# Antibody Fv mutations against N-(5'-phosphoribosyl)anthranilate isomerase

The target is N-(5'-phosphoribosyl)anthranilate isomerase from Rhodobacterales, possibly a single domain of it: MRLDRKAILSPCQTQWLDQVFSARAVAKGGVVRRAVRDTERMVGRAILASEVRRCGFHMVECGGQFIVICNDGEVQIVV

The starting Fv, numbered sequentially along each chain: VH: EVQLVQSGAEVKKPGESLKISCKASGYTFTDYYIGWVRQMPGKGLEWMGIIRPANLKARYSPSFQGQVTISADKSISTAYLQWSSLKASDTAMYYCARQKPIAPDNNYWGQGTLVTVSS VL: DIQMTQSPSSLSASVGDRVTITCQASQDVEIFLNWYQQKPGKAPKLLIYDATNLQTGVPSRFSGSGSGTDFTLTISSLQPEDIATYYCQQILIIPKQTFGQGTKVEIK

Here is the predicted structure of the unmutated complex.
Amino acid sequence: MRLDRKAILSPCQTQWLDQVFSARAVAKGGVVRRAVRDTERMVGRAILASEVRRCGFHMVECGGQFIVICNDGEVQIVV
Amino acid sequence: EVQLVQSGAEVKKPGESLKISCKASGYTFTDYYIGWVRQMPGKGLEWMGIIRPANLKARYSPSFQGQVTISADKSISTAYLQWSSLKASDTAMYYCARQKPIAPDNNYWGQGTLVTVSS
Amino acid sequence: DIQMTQSPSSLSASVGDRVTITCQASQDVEIFLNWYQQKPGKAPKLLIYDATNLQTGVPSRFSGSGSGTDFTLTISSLQPEDIATYYCQQILIIPKQTFGQGTKVEIK
Repeated sequence: MRLDRKAILSPCQTQWLDQVFSARAVAKGGVVRRAVRDTERMVGRAILASEVRRCGFHMVECGGQFIVICNDGEVQIVV
Repeated sequence: EVQLVQSGAEVKKPGESLKISCKASGYTFTDYYIGWVRQMPGKGLEWMGIIRPANLKARYSPSFQGQVTISADKSISTAYLQWSSLKASDTAMYYCARQKPIAPDNNYWGQGTLVTVSS
Repeated sequence: DIQMTQSPSSLSASVGDRVTITCQASQDVEIFLNWYQQKPGKAPKLLIYDATNLQTGVPSRFSGSGSGTDFTLTISSLQPEDIATYYCQQILIIPKQTFGQGTKVEIK
């Protein structure tokens, strides 16, 4: 069952997401780190992953961090 | 107050180049996308593409890829739509619109720029 | 590309009538569908975002429903100022948006 995004997200949660995808983050090379713990508490990984996908961006999890790549280029894992 | 003010109407001949503008004010230009929408006379809305002013990357509908160039100048909060060689079929109203990527957006549109291309 | 098909293409109704416009997506777009109103000679205006949410300043006679591939815009009691063309738009993947072809609403 698909949930209404309005019913899930508070203004505080929406603001948190806006900061992840901020113009400053995009301008600085488009890489944003967030702790997995903080993400799960604020919006949950599913919502963050959905918004990353909707932007055409990428997200990886590494060492307790989510790494959001605010760039729609093809991703290659070198190591 | 948020405003998108577009450049004035244009009358052109086939083969000429054209660059129309969309000047944004009342908000931080780099926080939002600017999209371009075509409306041919008597027809519906067609999404052309979008630009992210923070990094100046543009993305296009497949129908418009290679047909137009979307760009922006951050220093004057202005987005552009341009053609290198106009066709009669480019006759249309062109709108710019602001879009926020994540949260629900207040919808702001420019007033439109009428482009007429005739022999 | 995700194609959006609206029905009907046009309609005529009387003031006070309930008007229903549908929009069908060729693929699942979840809730990421907007409705716009465009009056003659003017830029489009956002009415409904994310399928069901009324934009600030839009009269409560407008409502949206649906998810997935089938969406409906309803005007509970048509008013003279509602003469316009209405468009749906999917925004599932933001750099890959698509409008429906539009529905023209007129007063009898």

Nothing here is measured; all structures and outcomes are computed predictions.

## Light I31W, L92Y and P95Y

This triple mutant's predicted binding outperforms the starting design's, making it the parent for further mutations. Light W31 trades isoleucine's contact with target R5 for a broader surface on K6, I47 and S50. Light Y92 lies against target R53, and its backbone hydrogen bond moves there from R54. Light Y95, like the proline, only grazes the target. The added aromatic packing plausibly helps, though no mutation is isolated.

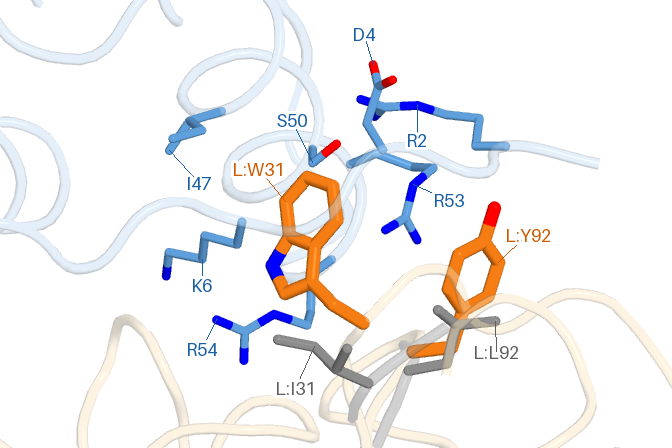
Light I31W and L92Y, with old side chains gray and new ones orange, beside target K6, I47, S50, R53 and R54 in blue. These views use one predicted model apiece and draw its polar contacts as dashes; a bond that most other predictions lack is treated as absent in the text.

## Light Y92V

The light Y92V mutant's predicted affinity sinks below the parent's, so tyrosine stays. Valine loses both the packing and the backbone hydrogen bond with target R53. A short, branched side chain seems poorly suited to holding the loop alongside this arginine.

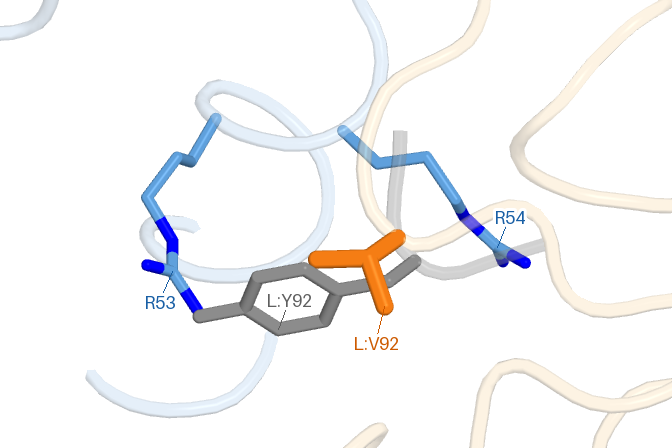
Light Y92V beside target R53 and R54.

## Heavy D31T and N55Y, light Y92N

Applied together, these mutations yield a binder predicted to be about equivalent to the parent, and are not kept. Heavy T31 remains peripheral, while heavy Y55 gains packing and hydrogen bonds at target K28 and G29. Unlike valine, light N92 preserves the backbone bond to target R53, and it replaces tyrosine's packing with further hydrogen bonding. Gains and losses may cancel.

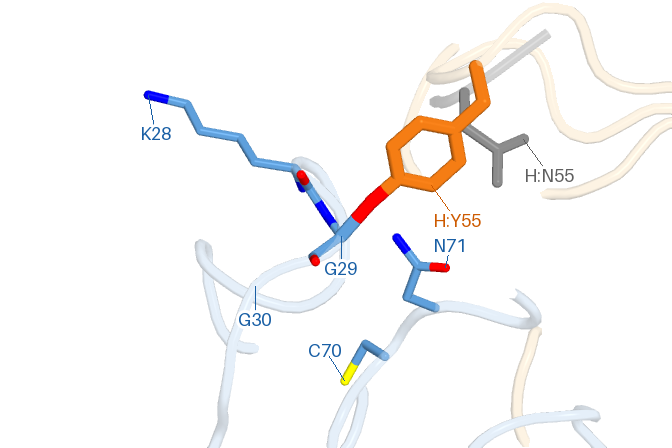
Heavy N55Y near target K28 and G29, with the old binder laid onto the new pose.

## Heavy I102P

Heavy I102P is expected to raise affinity, and is carried forward. Proline keeps isoleucine's contacts with target F21 and E51 but gives up L17 and D18, while neighbouring heavy P101 settles against target R54. Contacts alone hardly explain the gain; consecutive prolines may stiffen CDR-H3 in a suitable shape.

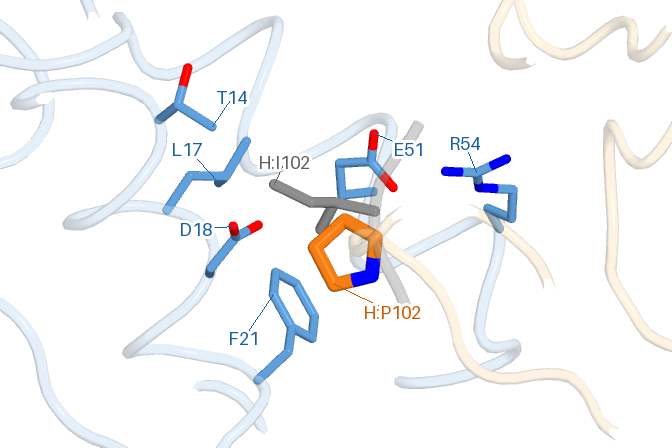
Heavy I102P among target L17, D18, F21, E51 and R54.

## Heavy P101D

The heavy P101D mutant's modelled binding falls far short of the parent's, so proline stays. Aspartate turns packing against target R54 into a salt bridge, but light D50 loses its own bridge to that arginine, and heavy R52 loses its hydrogen bond to target V26. The exchange probably cannot repay the cost of loosening the loop and putting a negative charge near target E51.

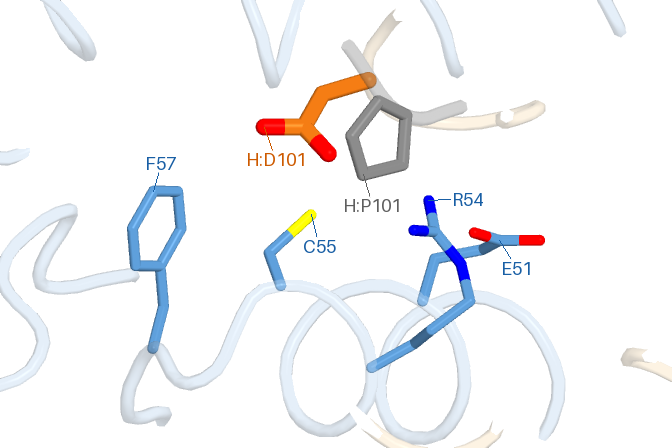
Heavy P101D beside target E51, R54, C55 and F57.

## Heavy K57S

The heavy K57S mutant's computed affinity stays roughly level with the parent's, and lysine is retained. A hydrogen bond replaces the salt bridge and packing with target D72, and heavy Y33 gains a bond to the target's C55 backbone. This charge appears dispensable, perhaps because heavy R59 also pairs with target D72.

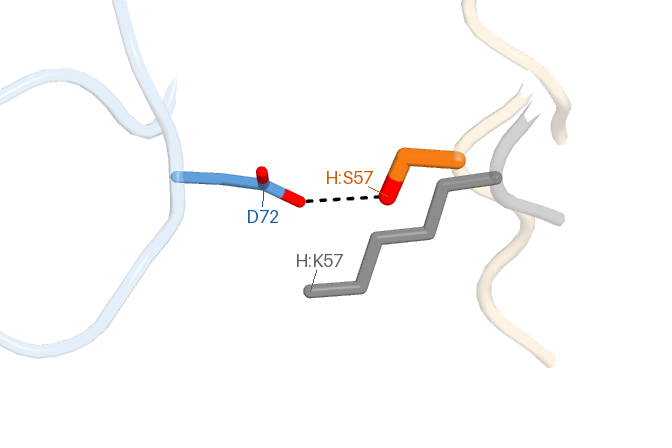
Heavy K57S beside target D72.

## Heavy R59I and P101T, light D50E

These mutations yield a much looser binder in the prediction, and are dropped. Heavy I59 cannot form arginine's salt bridge with target D72. Heavy T101 keeps contact with target C55 but not R54. Light E50, despite its unchanged charge, loses the bridges to target K6 and R54. The pose also shifts, further obscuring each mutation's share.

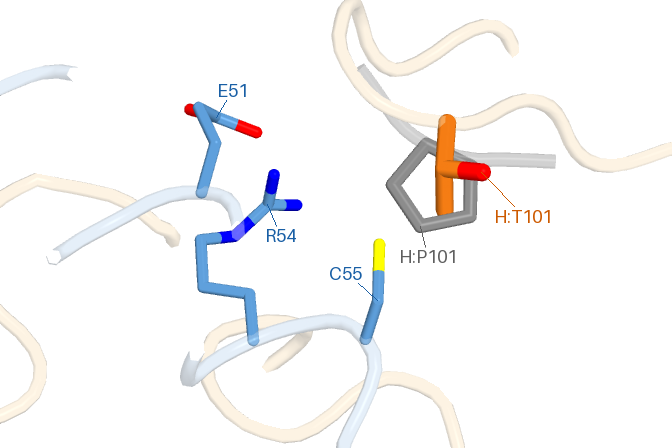
Heavy P101T beside target E51, R54 and C55.

## Heavy D31R and D105E, light I93Y

This combination is expected to raise affinity, and becomes the parent. Heavy R31 rests on target A27, which aspartate scarcely reaches. Light Y93 meets target G56, whereas isoleucine only skims R53 and R54. Neither residue at heavy 105 makes a steady contact here. Longer reach at the edges of the site may account for the gain.

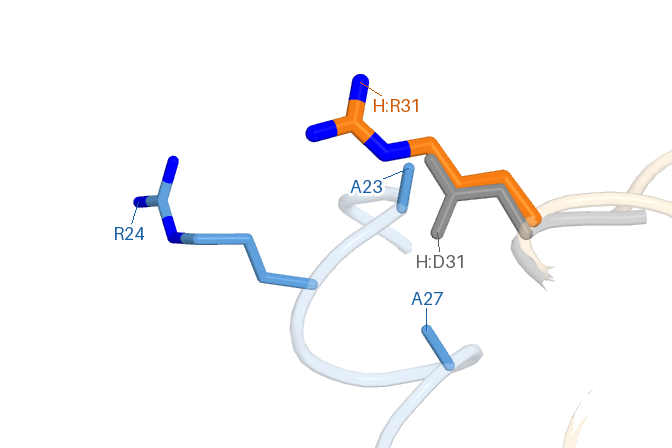
Heavy D31R beside target A23, R24 and A27.

## Heavy P102G, light Y92V and Y93L

This mutant's predicted binding greatly underperforms the parent's, and it is set aside. Heavy G102 loses proline's packing against target F21 and E51 and its backbone bond to R54. Light V92 again releases target R53, and light L93 only brushes target G56. Valine is unfavorable alone, and glycine's flexibility probably compounds the damage.

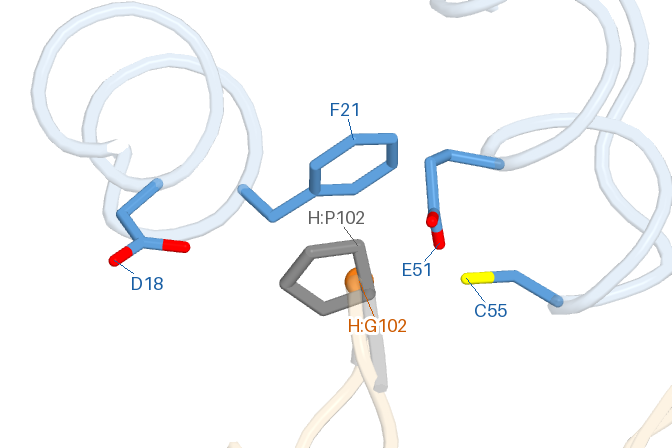
Heavy P102G among target D18, F21, E51 and C55.

## Heavy Y33W, light Y93S and I94L

This mutant's modelled affinity rises above the parent's, and all three mutations are kept. Heavy W33 covers target V26, C55 and F57, a hydrophobic patch that tyrosine hardly engages. Light S93 gives up target G56, while light L94 preserves the backbone bond to target R54 and contact with C55. Heavy K100 also gains a salt bridge with target D18. The larger ring is a plausible contributor, but is not tested alone.

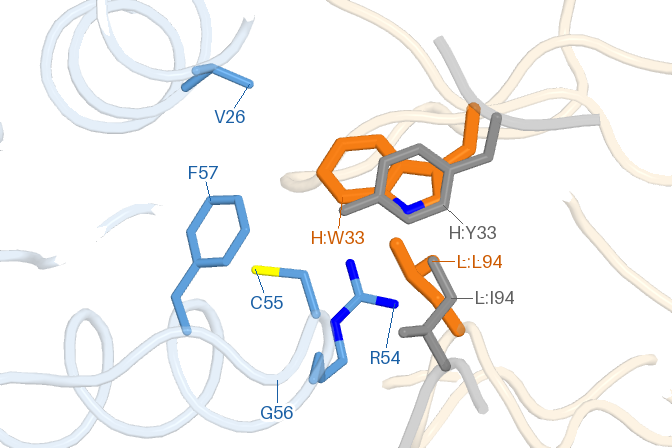
Light I94L and heavy Y33W beside target V26, R54, C55 and F57.

## Heavy P102I

The reversion heavy P102I yields a binder predicted to be looser, so proline remains. Isoleucine holds target L17 and D18 but loses F21 and E51, and heavy K100 and P101 shed packing too. Proline is thus preferred in two backgrounds, supporting the idea that it shapes the surrounding loop.

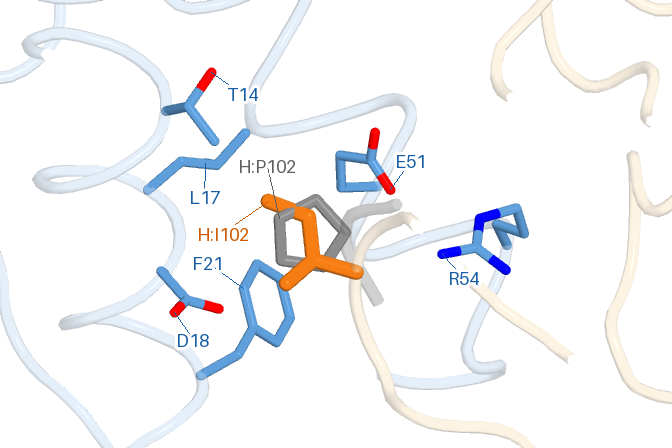
Heavy P102I among target L17, D18, F21 and E51.

## Heavy R31N and R52W, light Y92G

These mutations are expected to lower affinity sharply, and are discarded. Heavy N31 loses arginine's bond to the target's S22 backbone and its packing along R24 and A27. Heavy W52 lies against target V26 and F57 but forfeits hydrogen bonds to the V26 and C70 backbones. Light G92 releases target R53. Hydrophobic bulk apparently cannot offset so much lost polar anchoring.

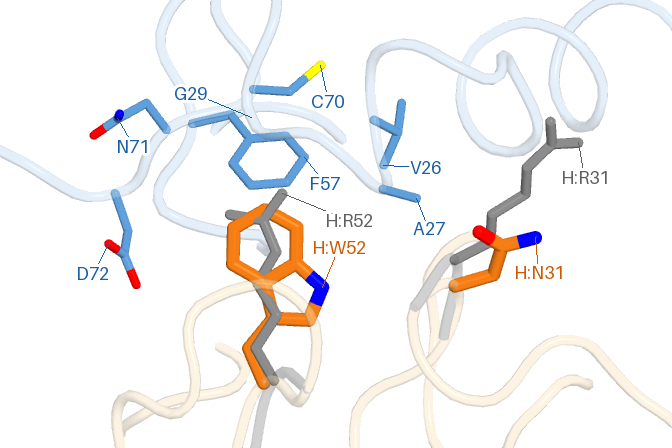
Heavy R52W and R31N near target V26, A27, F57 and C70.

## Heavy K100S and P101G, light I91F

This mutant's computed binding underperforms the parent's, and the parent stands. Heavy S100 and G101 form backbone hydrogen bonds to target R54, but surrender the salt bridge with D18 and packing against F21 and C55. Light F91 swaps its backbone bond to target R54 for packing. The smaller, more flexible CDR-H3 residues probably fill the site less well.

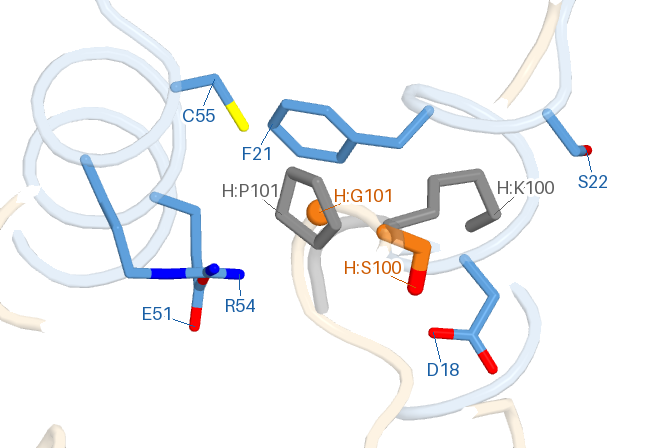
Heavy P101G and K100S near target D18, F21, R54 and C55.

## Heavy R59Y and P101F, light I91L

This mutant's predicted affinity drops below the parent's, and it is not kept. Heavy Y59 reduces the salt bridge with target D72 to a hydrogen bond. Heavy F101 leaves target F21 and C55 for R54, to which light L91 loses its backbone bond. Light D50 regains its bridge to target R54, apparently without making up the difference.

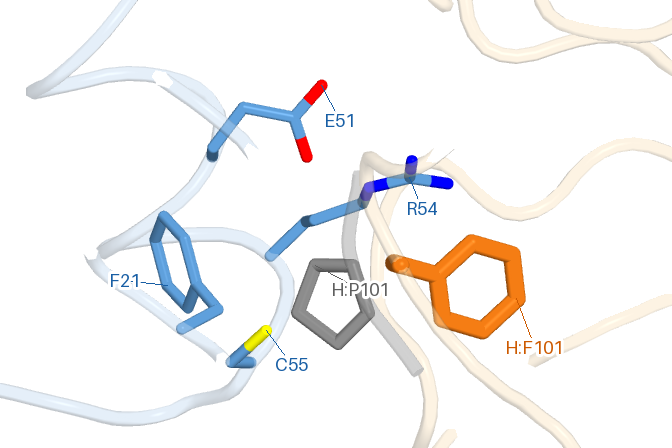
Heavy P101F among target F21, E51, R54 and C55.

## Heavy R31W, light E30Q and Y95T

Together these mutations yield a looser modelled binder, leaving the parent unchanged. Heavy W31 contacts target A23 instead of S22, R24 and A27. Light Q30 still bonds to target S50, but its salt bridge with R53 becomes a hydrogen bond. Light T95 loses tyrosine's hold on target C55. Any of these losses could contribute.

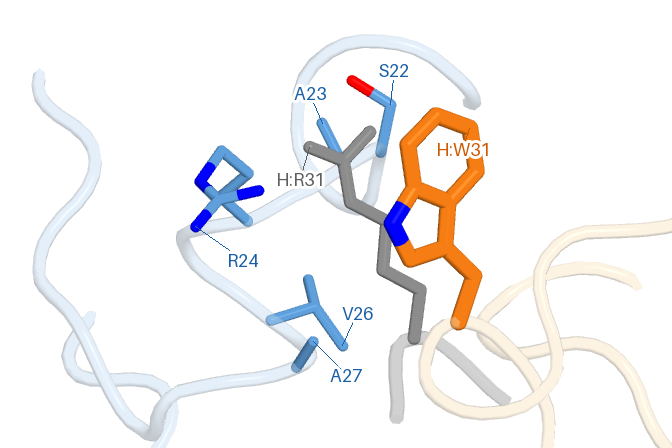
Heavy R31W beside target S22, A23, R24 and A27.

## The best design and what the target wants

The best design is predicted to bind far better than the start, with a confidently modelled interface. It carries heavy D31R, Y33W, I102P and D105E, and light I31W, L92Y, I93S, I94L and P95Y.

Its sequence: VH: EVQLVQSGAEVKKPGESLKISCKASGYTFTRYWIGWVRQMPGKGLEWMGIIRPANLKARYSPSFQGQVTISADKSISTAYLQWSSLKASDTAMYYCARQKPPAPENNYWGQGTLVTVSS VL: DIQMTQSPSSLSASVGDRVTITCQASQDVEWFLNWYQQKPGKAPKLLIYDATNLQTGVPSRFSGSGSGTDFTLTISSLQPEDIATYYCQQIYSLYKQTFGQGTKVEIK

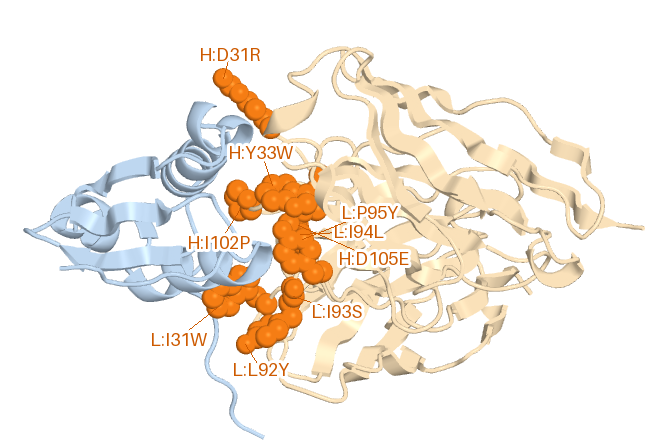
The final complex, with the target pale blue, the binder pale orange and side chains that differ from the start as orange spheres.

The predictions favor a compact, probably rigid CDR-H3, with heavy P101 and P102 against target F21, E51 and C55. They also favor a residue at light 92 that keeps the backbone bond to target R53, as tyrosine does and asparagine can. These preferences have the firmest support, because single mutants test these positions.

Evidence from combined mutations favors aromatics at heavy 33 for target V26, C55 and F57, at light 31 for target K6, I47 and S50, and at light 95 for target C55. It also favors arginines at heavy 31 and 52 to bond with the target backbone, and aliphatic residues at light 91 and 94 that preserve backbone bonds to target R54. Complementary charges complete the site: heavy K100 with target D18, heavy R59 with target D72, and light E30 with target R53. Heavy 57 and light 93 appear to tolerate serine.

The predictions most directly disfavor aspartate at heavy 101, isoleucine at heavy 102 and valine at light 92. Glycine at any of these positions appears only in combinations that fare worse. A new salt bridge or hydrogen bond seems a poor trade when it costs the loop its shape and packing.